# Designing an antibody against Ferrimonas TusB

The target is TusB from Ferrimonas, a subunit of a sulfurtransferase complex.

Target sequence: MSSLASLPTLHTLSQICANPDALMQQLRYRNNGDPVLLLQDAVLMAQQPRFSDSLNQLQLYILNDDLVARGVTIAPNVNATIIDYSQFVQLTLNTQQQVAW

The site spans loop residues Gly33, Pro35, Gln59 and Asn79, strand residues Tyr61 and Ile82, and a helical face from Ser86 to Asn94. The binder is an antibody Fv.

Starting design: VH: QVQLVESGPGLVQPSQSLSITCTVSGFSITNYSFHWVRQSPGKGLEWLGVILLYGKTDYNAAFISRLSITKDNSKSQVFFKMNSLQPNDTAVYYCDRADRVFEYFDYWGQGTLVTVSA VL: DVLMTQSPLSLPVSLGDQASISCRSSQTLLDKRGQNELEWYLQKPGQSPKLLIYKASIRAYGVPDRFSGSGSGTDFTLKISRVEAEDLGVYYCFQNLHSPPTFGGGTKLEIK

Modelled complex:
């Protein structure tokens, strides 16, 4: 099977960004296709419609435990893969490096 | 909502070309690879090829001589073309989005039936 | 090509039964990192296939825990602990470690 030149980098966010432009600025070093994982308070962005278009530009993963802990319902038009801790481990095993922002 | 919709001709005459358009919505096409899979009674599910997020393609060797996959990022469309169809090419054709990291097919289109007349 | 052989081809069950579906590959699906690159998909009547299990044993999000995958190398099993009506359809195993990616022939789970 053909693959990318190298394994992607996993980018994690644990805090809400001030606005969608700030979100994209935080992630400016990602390559196309790099997974982005929302953790902790960052998951709150997924319920806010003002972030939906920016989030949909990403290959987005969201930790279910952090959604549940905060009572978050993801906005209907947000494309995200909801994952548990076991799948989080699989993200780290299938990425070249992990960068927290 | 993530959506993949195949649009194809339905009926194709023998030896003609098949063109199918997969129109996607709800996500950025540039972050994903797209695979084409067909399903027929005689051969079940068969993988045909992939276009990677950068535009590179890889084809099943059995189809490489007559298959071309392209895309237009600005239109959010993936295009499938297969030449020289025969009756045993009758199948439901799917476009599938692949997860970048886990590589499983997380969204399938509804499929489009293509019938090649005998 | 890697041959994916499923058994049985048809599996009649009563609701509430345990079901067990086998998939054997002609080459090992264990990759260099020790991960088994085997997926299970369910195609319900009139629908496209949908992911159940990946990496041989990891349930996709939202898949009930009555589904479990096991096995390594060339021999894999999907189990359903208590079959429900919504579980009926055709189950396919799939590999994408070796080119070309290949599917098993399917196992139809149906009511006796």
């Amino acid at each position: 099977m053909s693959s990318l030149a190298s394994l992607p980098t996993l980018h994690t966010l644990s805090q809400i960004c001030a606005n969608p432009d700030a979100l994209m600025q935080q992630l400016r070093y990602r390559n196309n296709g790099d997974p982005v994982l929302l953790l902790q308070d960052a998951v709150l962005m997924a319920q806010q419609p003002r972030f939906s278009d920016s989030l949909n530009q990403l290959q987005l993963y969201i930790l279910n435990d952090d959604l549940v802990a905060r009572g978050v319902t993801i906005a209907p038009n947000v494309n995200a893969t909801i994952i548990d801790y076991s799948q989080f481990v699989q993200l780290t095993l299938n990425t070249q490096q992990q960068v927290a922002w | 909502q993530v959506q993949l919709v195949e649009s194809g001709p339905g009926l194709v005459q023998p030896s003609q070309s098949l063109s199918i358009t997969c129109t996607v919505s709800g996500f950025s096409i540039t972050n994903y690879s797209f695979h084409w899979v067909r399903q027929s009674p005689g051969k079940g599910l068969e993988w045909l090829g992939v276009i990677l997020l950068y535009g590179k393609t890889d084809y099943n060797a059995a189809f490489i001589s007559r298959l071309s996959i392209t895309k237009d990022n600005s239109k959010s469309q993936v295009f499938f073309k297969m030449n020289s169809l025969q009756p045993n090419d009758t199948a439901v054709y799917y476009c599938d989005r692949a997860d970048r990291v886990f590589e499983y097919f997380d969204y399938w289109g509804q499929g489009t039936l293509v019938t090649v007349s005998a | 090509d890697v041959l994916m052989t499923q058994s049985p081809l048809s599996l009649p069950v009563s609701l509430g039964d345990q079901a067990s579906i086998s998939c054997r590959s002609s080459q090992t699906l264990l990759d260099k990192r020790g991960q088994n690159e085997l997926e299970w998909y369910l195609q319900k009547p009139g629908q496209s296939p949908k992911l159940l299990i990946y990496k041989a044993s990891i349930r996709a999000y939202g898949v009930p825990d009555r589904f479990s995958g096991s096995g390594s190398g060339t021999d894999f099993t999907l189990k359903i602990s208590r079959v429900e009506a919504e579980d009926l359809g055709v189950y396919y195993c799939f590999q994408n470690l070796h080119s070309p990616p290949t599917f098993g022939g399917g196992t139809k789970l149906e009511i006796k």

Numbering is sequential along each chain, and residues not marked heavy or light belong to the target. All structures and binding outcomes here are predictions, with no measurements behind them. Each trial mutates the incumbent, the best design so far, and is compared with it.

## Trial 1: heavy S28L + D58H + V101W

Heavy Ser28 contacts Asn56 and Gln57, heavy Asp58 grazes Met1, and heavy Val101 packs against Pro35, Leu91 and Asn94. Predicted binding is essentially unchanged, so the start stays. The tryptophan adds Tyr61, but the pose shifts and the other two positions disengage. Gains and losses may cancel.

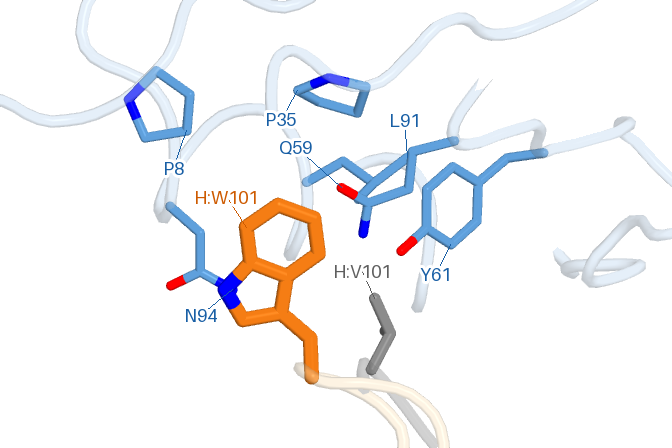
Heavy V101W near Pro35, Tyr61 and Leu91, with the old binder overlaid on the new pose, old side chain gray, new orange and target blue. Dashes in these pictures mark polar contacts in a single prediction; the text follows the consensus of the predictions, so the two can differ.

## Trial 2: heavy N31I + R100W + V101I

Heavy Asn31 hydrogen-bonds to the Gly33 and Gln57 backbones, heavy Arg100 lies against Leu4, Pro8, Gly33 and Gln59, and heavy Val101 meets Pro35, Leu91 and Asn94. The set is predicted to impair binding. In a shifted pose, the tryptophan keeps only Pro8 and position 101 loses Pro35. Isoleucine at 31 cannot make asparagine's side-chain bonds, which probably contributes.

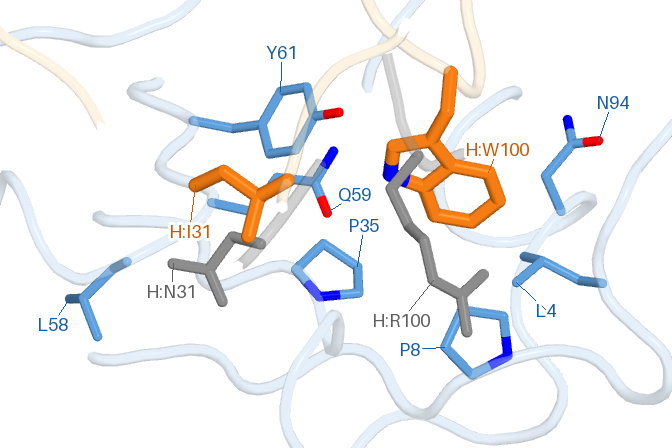
Heavy R100W + N31I near Pro8 and Gln59.

## Trial 3: heavy D58N + F102L

Heavy Asp58 brushes Met1, while heavy Phe102 covers Tyr61, Gln90 and Leu91. The prediction is impaired binding. The asparagine has no steady partner and the leucine retains only Leu91, suggesting that this patch needs the ring's breadth.

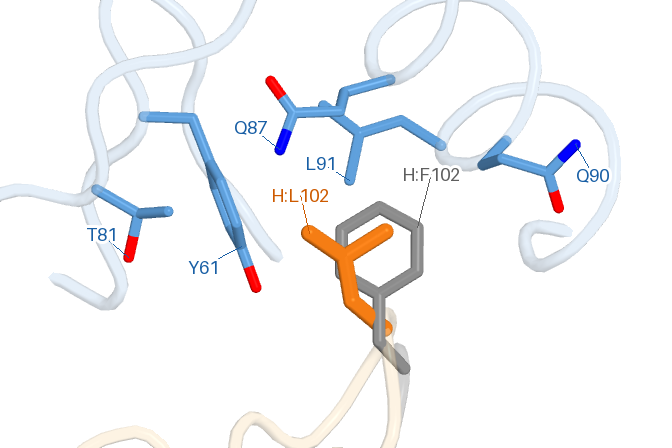
Heavy F102L beside Tyr61, Gln90 and Leu91.

## Trial 4: heavy F27I + L52I

Heavy Phe27 skims Asn56 and Asn79; heavy Leu52 skims Ser2 and Ser3. Modelled binding hardly moves, and the incumbent stands. The isoleucines reach Asn79 and Leu4, respectively, perhaps only offsetting heavy Ser28's lost contact with Gln57.

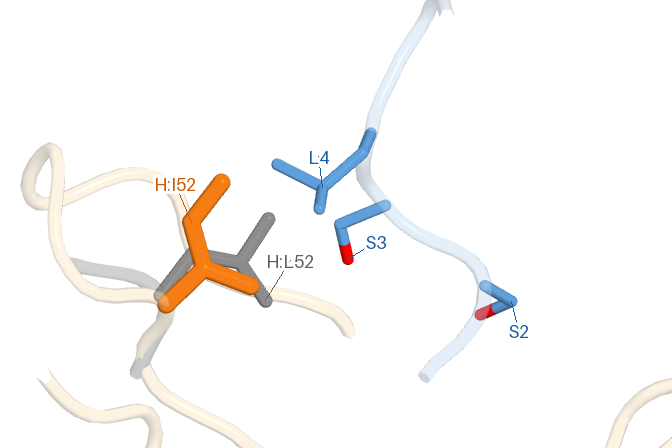
Heavy L52I near Ser2, Ser3 and Leu4.

## Trial 5: heavy D99N + light K32E

Heavy Asp99 packs and hydrogen-bonds with Tyr61, and light Lys32 has no steady contact. This pair is predicted to improve binding and is carried forward. The asparagine keeps the hydrogen bond, while the glutamate stays off the target. Heavy Arg100 gains a salt bridge to Asp34 and a bond to Asn32's backbone. Removing the adjacent negative charge may free it, though neither mutation is tested alone.

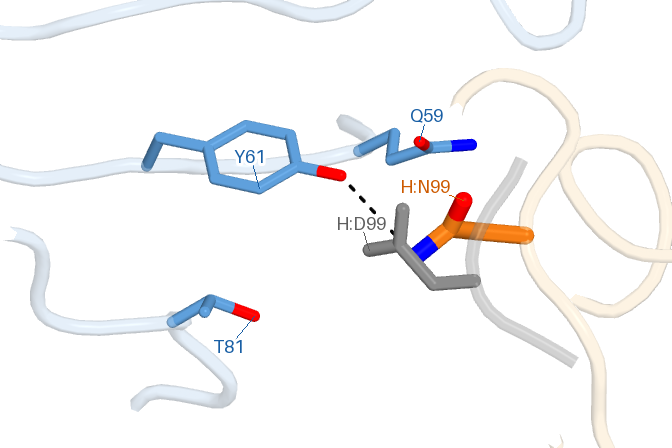
Heavy D99N beside Gln59, Tyr61 and Thr81.

## Trial 6: heavy R100L + light L97I

Heavy Arg100 binds Asn32 and Asp34 and rests on Leu4, Pro8 and Gly33; light Leu97 has no stable partner. Together, the mutations are predicted to impair binding. Both replacements merely graze the target. Leucine can form neither of arginine's polar links, the likely cost.

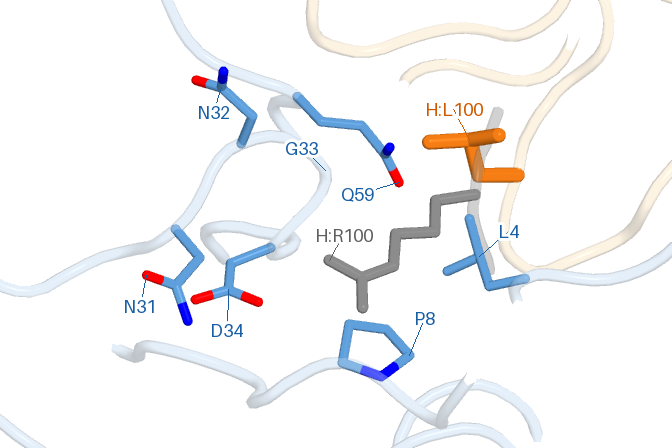
Heavy R100L near Asn32, Gly33 and Asp34.

## Trial 7: heavy L53N + N99D + light I58L

Heavy Leu53 contacts Asn32, heavy Asn99 bonds to Tyr61, and light Ile58 sits on Gln90. Predicted binding is severely impaired. The new asparagine bonds to Asn32's backbone, the aspartate adds Gln59, and the leucine keeps Gln90. However, heavy Arg100 loses the polar links gained in trial 5, consistent with an unhelpful charge at 99.

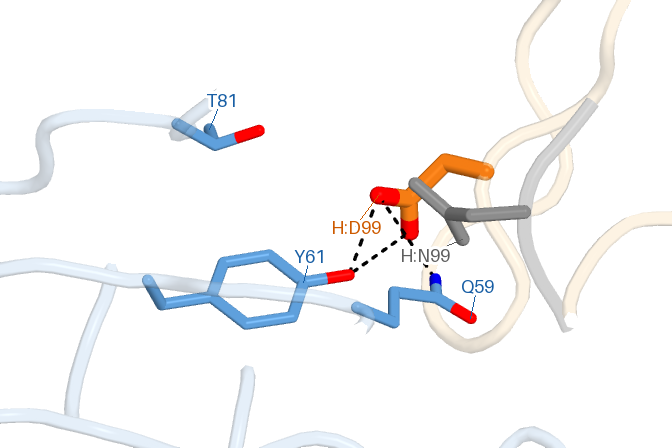
Heavy N99D beside Gln59 and Tyr61.

## Trial 8: heavy L53M + F102I

Heavy Leu53 leans on Asn32, and heavy Phe102 now covers Gln90, Leu91 and Asn94. The pair is predicted to impair binding greatly. The complex cannot be modelled reliably, so contacts offer no explanation, although losing the ring echoes trial 3.

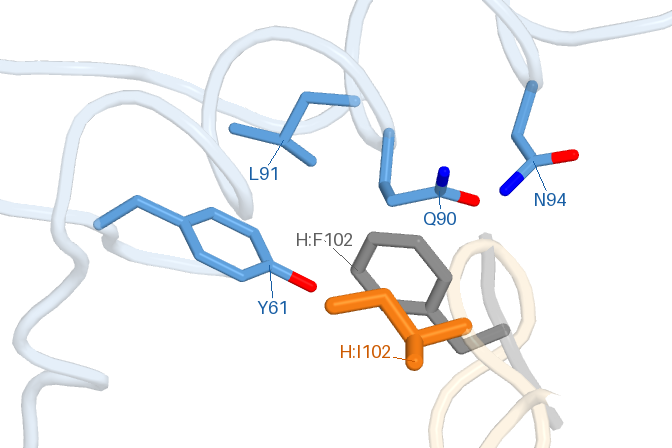
Heavy F102I with Gln90, Leu91 and Asn94.

## Trial 9: heavy L52D + R100T + light I58F

Heavy Leu52 grazes Ser3, heavy Arg100 engages Asn32 through Asp34, and light Ile58 touches Gln90. A large improvement in binding is predicted, making this the incumbent. The aspartate finds no steady partner. The threonine hydrogen-bonds to Gln59 and Gly33's backbone, and the phenylalanine spans Ser86 and Gln90. A short polar anchor and broader helix packing could both contribute.

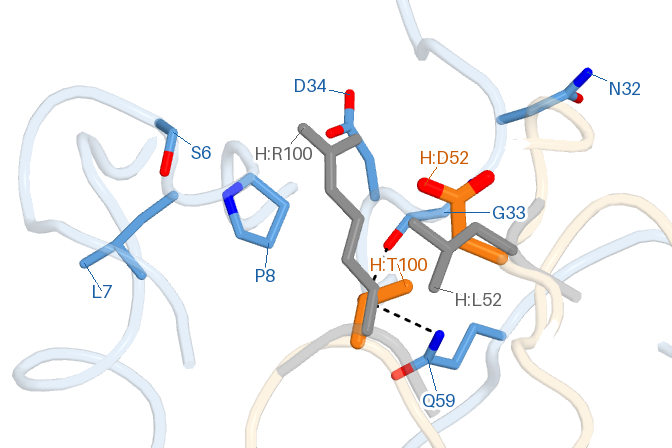
Heavy R100T + L52D near Gly33 and Gln59.

## Trial 10: heavy L53V + light A60L

Heavy Leu53 packs against Asn32, while light Ala60 makes no lasting contact. These mutations are predicted to improve binding, and both are kept. The valine only brushes Asn32 and Gly33, and the leucine remains unengaged, so contacts do not explain the gain.

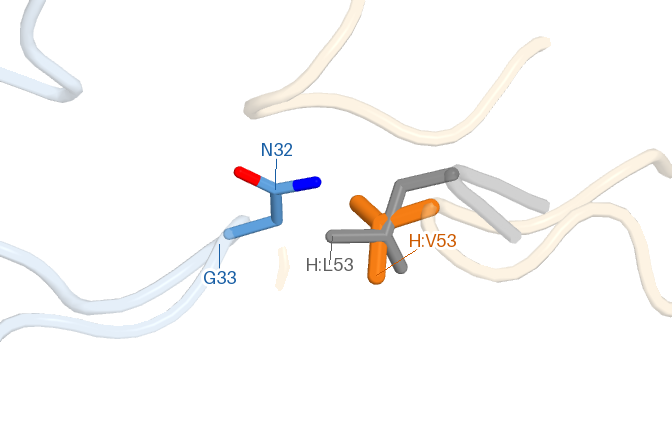
Heavy L53V beside Asn32 and Gly33.

## Trial 11: heavy V53L + T100V

Heavy Val53 skims Asn32 and Gly33; heavy Thr100 bonds to Gly33 and Gln59. Binding is predicted to be impaired. The leucine regains Asn32, but valine at 100 loses both hydrogen bonds. Valine resembles threonine in shape, which implicates the missing hydroxyl, although the reversion at 53 may also matter.

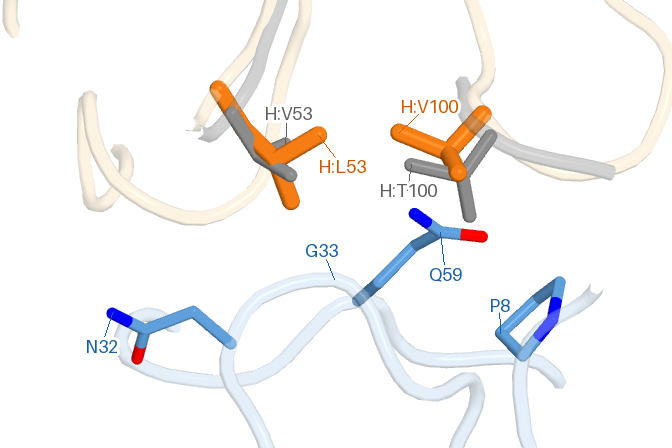
Heavy T100V + V53L near Asn32, Gly33 and Gln59.

## Trial 12: heavy S28L + Y32N + Y54L

Heavy Ser28 contacts Asn56 and Gln57, heavy Tyr32 packs on Gln59 and bonds to Asn79, and heavy Tyr54 grazes Asn32. The trio is predicted to impair binding sharply. Position 28 keeps only Gln57, positions 32 and 54 disengage, and heavy Asn31 and Thr100 release Gly33. Since S28L appeared in the neutral trial 1, Y32N is the likelier cause.

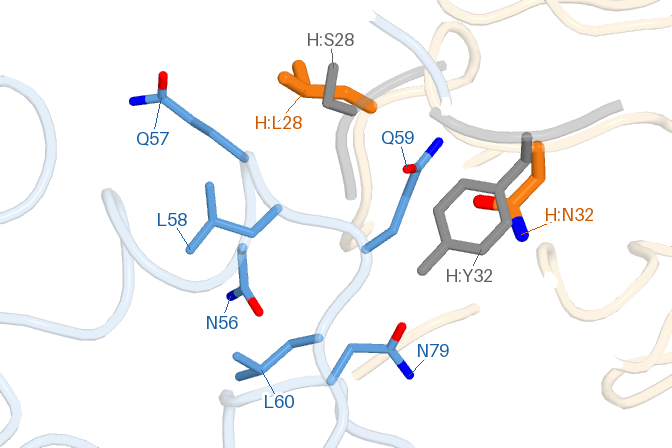
Heavy S28L + Y32N near Asn56, Gln57, Gln59 and Asn79.

## Trial 13: heavy Y104S + light F58S

Heavy Tyr104 brushes Thr81, and light Phe58 covers Ser86 and Gln90. Here the prediction is impaired binding. The heavy serine loses contact, while the light serine bonds to Gln90. That bond may be a poor exchange for aromatic packing.

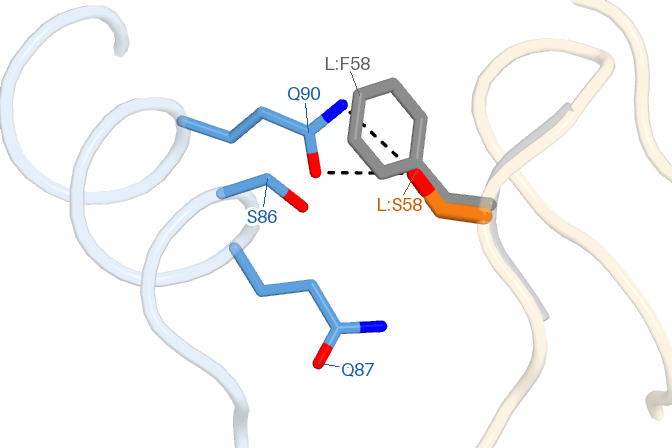
Light F58S beside Ser86, Gln87 and Gln90.

## Trial 14: heavy V101Y + Y107H

Heavy Val101 nestles against Pro35, Leu91 and Asn94; heavy Tyr107 skims Asn79. A major impairment of binding is predicted. The histidine is unengaged. The new tyrosine adds Pro8, Gln59 and a bond to Gly33's backbone, but heavy Thr100 loses Gly33, suggesting that the ring displaces a useful neighbour.

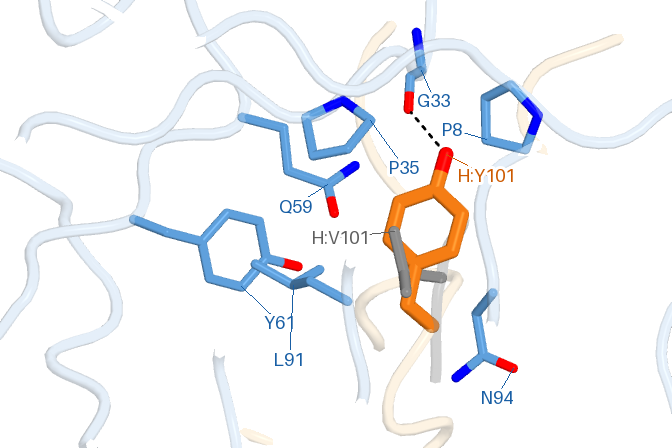
Heavy V101Y among Pro8, Gly33, Pro35 and Leu91.

## Trial 15: heavy V101L + F102L + Y107E

Heavy Val101 and Phe102 share Leu91 and its surroundings, while heavy Tyr107 grazes Asn79. The combination is predicted to impair binding substantially. The glutamate has no steady contact. Both leucines reach Tyr61 and bond to Gln90 through their backbones, yet heavy Thr100 loses Gly33 and light Phe58 loses Ser86. The added contacts apparently come at the expense of better ones.

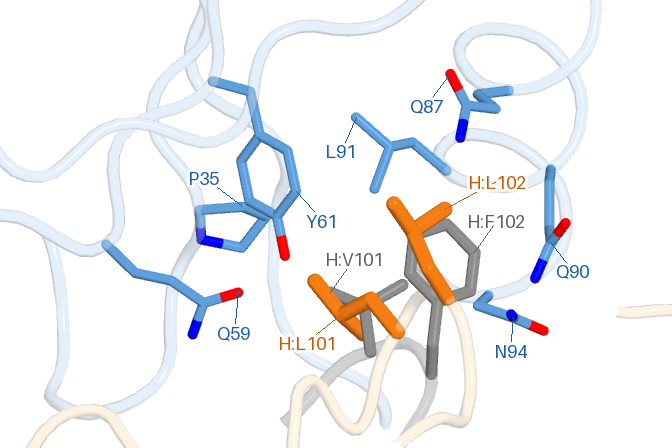
Heavy V101L + F102L near Tyr61, Gln90, Leu91 and Asn94.

## Trial 16: heavy Y32A + light R33G + Y61R

Heavy Tyr32 links Gln59 and Asn79, light Arg33 bonds to Leu93's backbone, and light Tyr61 rests on Ile82. Modelled binding is heavily impaired. The new arginine keeps Ile82 and bonds to Asn64, but the alanine and glycine lose their contacts. As in trial 12, heavy Asn31 and Thr100 release Gly33, suggesting that heavy Tyr32 helps position them.

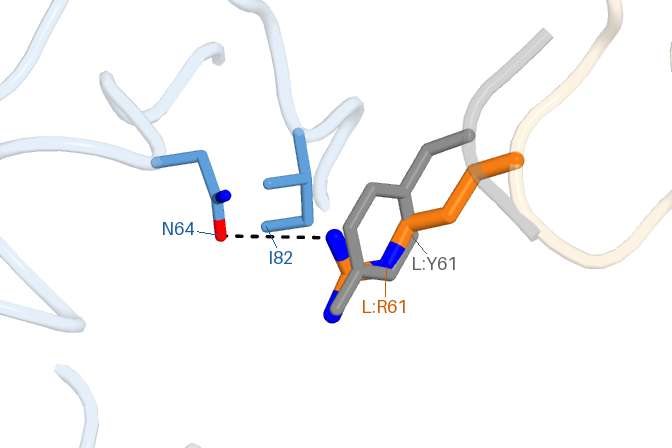
Light Y61R beside Asn64 and Ile82.

## The resulting design

The best design comes from trial 10 and carries heavy L52D + L53V + D99N + R100T and light K32E + I58F + A60L. Its interface is confidently modelled, and it is predicted to bind far better than the start.

Final design: VH: QVQLVESGPGLVQPSQSLSITCTVSGFSITNYSFHWVRQSPGKGLEWLGVIDVYGKTDYNAAFISRLSITKDNSKSQVFFKMNSLQPNDTAVYYCDRANTVFEYFDYWGQGTLVTVSA VL: DVLMTQSPLSLPVSLGDQASISCRSSQTLLDERGQNELEWYLQKPGQSPKLLIYKASFRLYGVPDRFSGSGSGTDFTLKISRVEAEDLGVYYCFQNLHSPPTFGGGTKLEIK

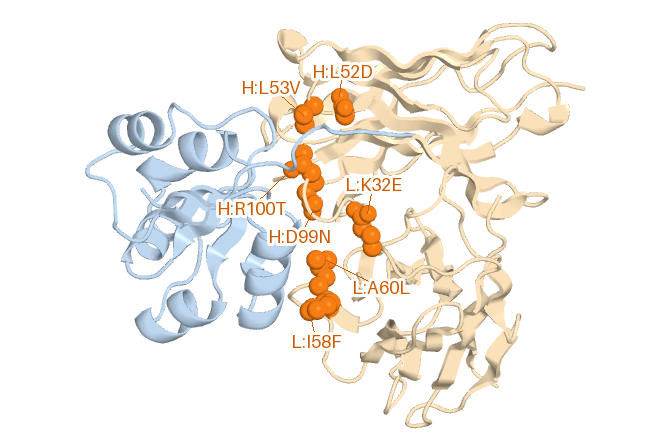
The final complex, with target pale blue, binder pale orange and mutated side chains as orange spheres.

## What this target wants

Every trial combines mutations, so individual preferences are inferences. Around Gly33 and Gln59, the predictions favor hydrogen-bonding side chains: threonine at heavy 100 and asparagine at heavy 31, supported by heavy Tyr32. Neutral asparagine is preferred to aspartate at heavy 99.

Along the helix, they favor compact valine at heavy 101 and phenylalanines at heavy 102 and light 58. Heavy Ser28 and Arg97 and light Arg33, Tyr54 and Tyr61 supply further contacts.

The predictions argue against nonpolar residues at heavy 100 and against removing the rings at heavy 32, heavy 102 or light 58. Larger residues at heavy 101 bring no predicted gain, and extra contacts appear to be a poor trade when they loosen the hold on Gly33.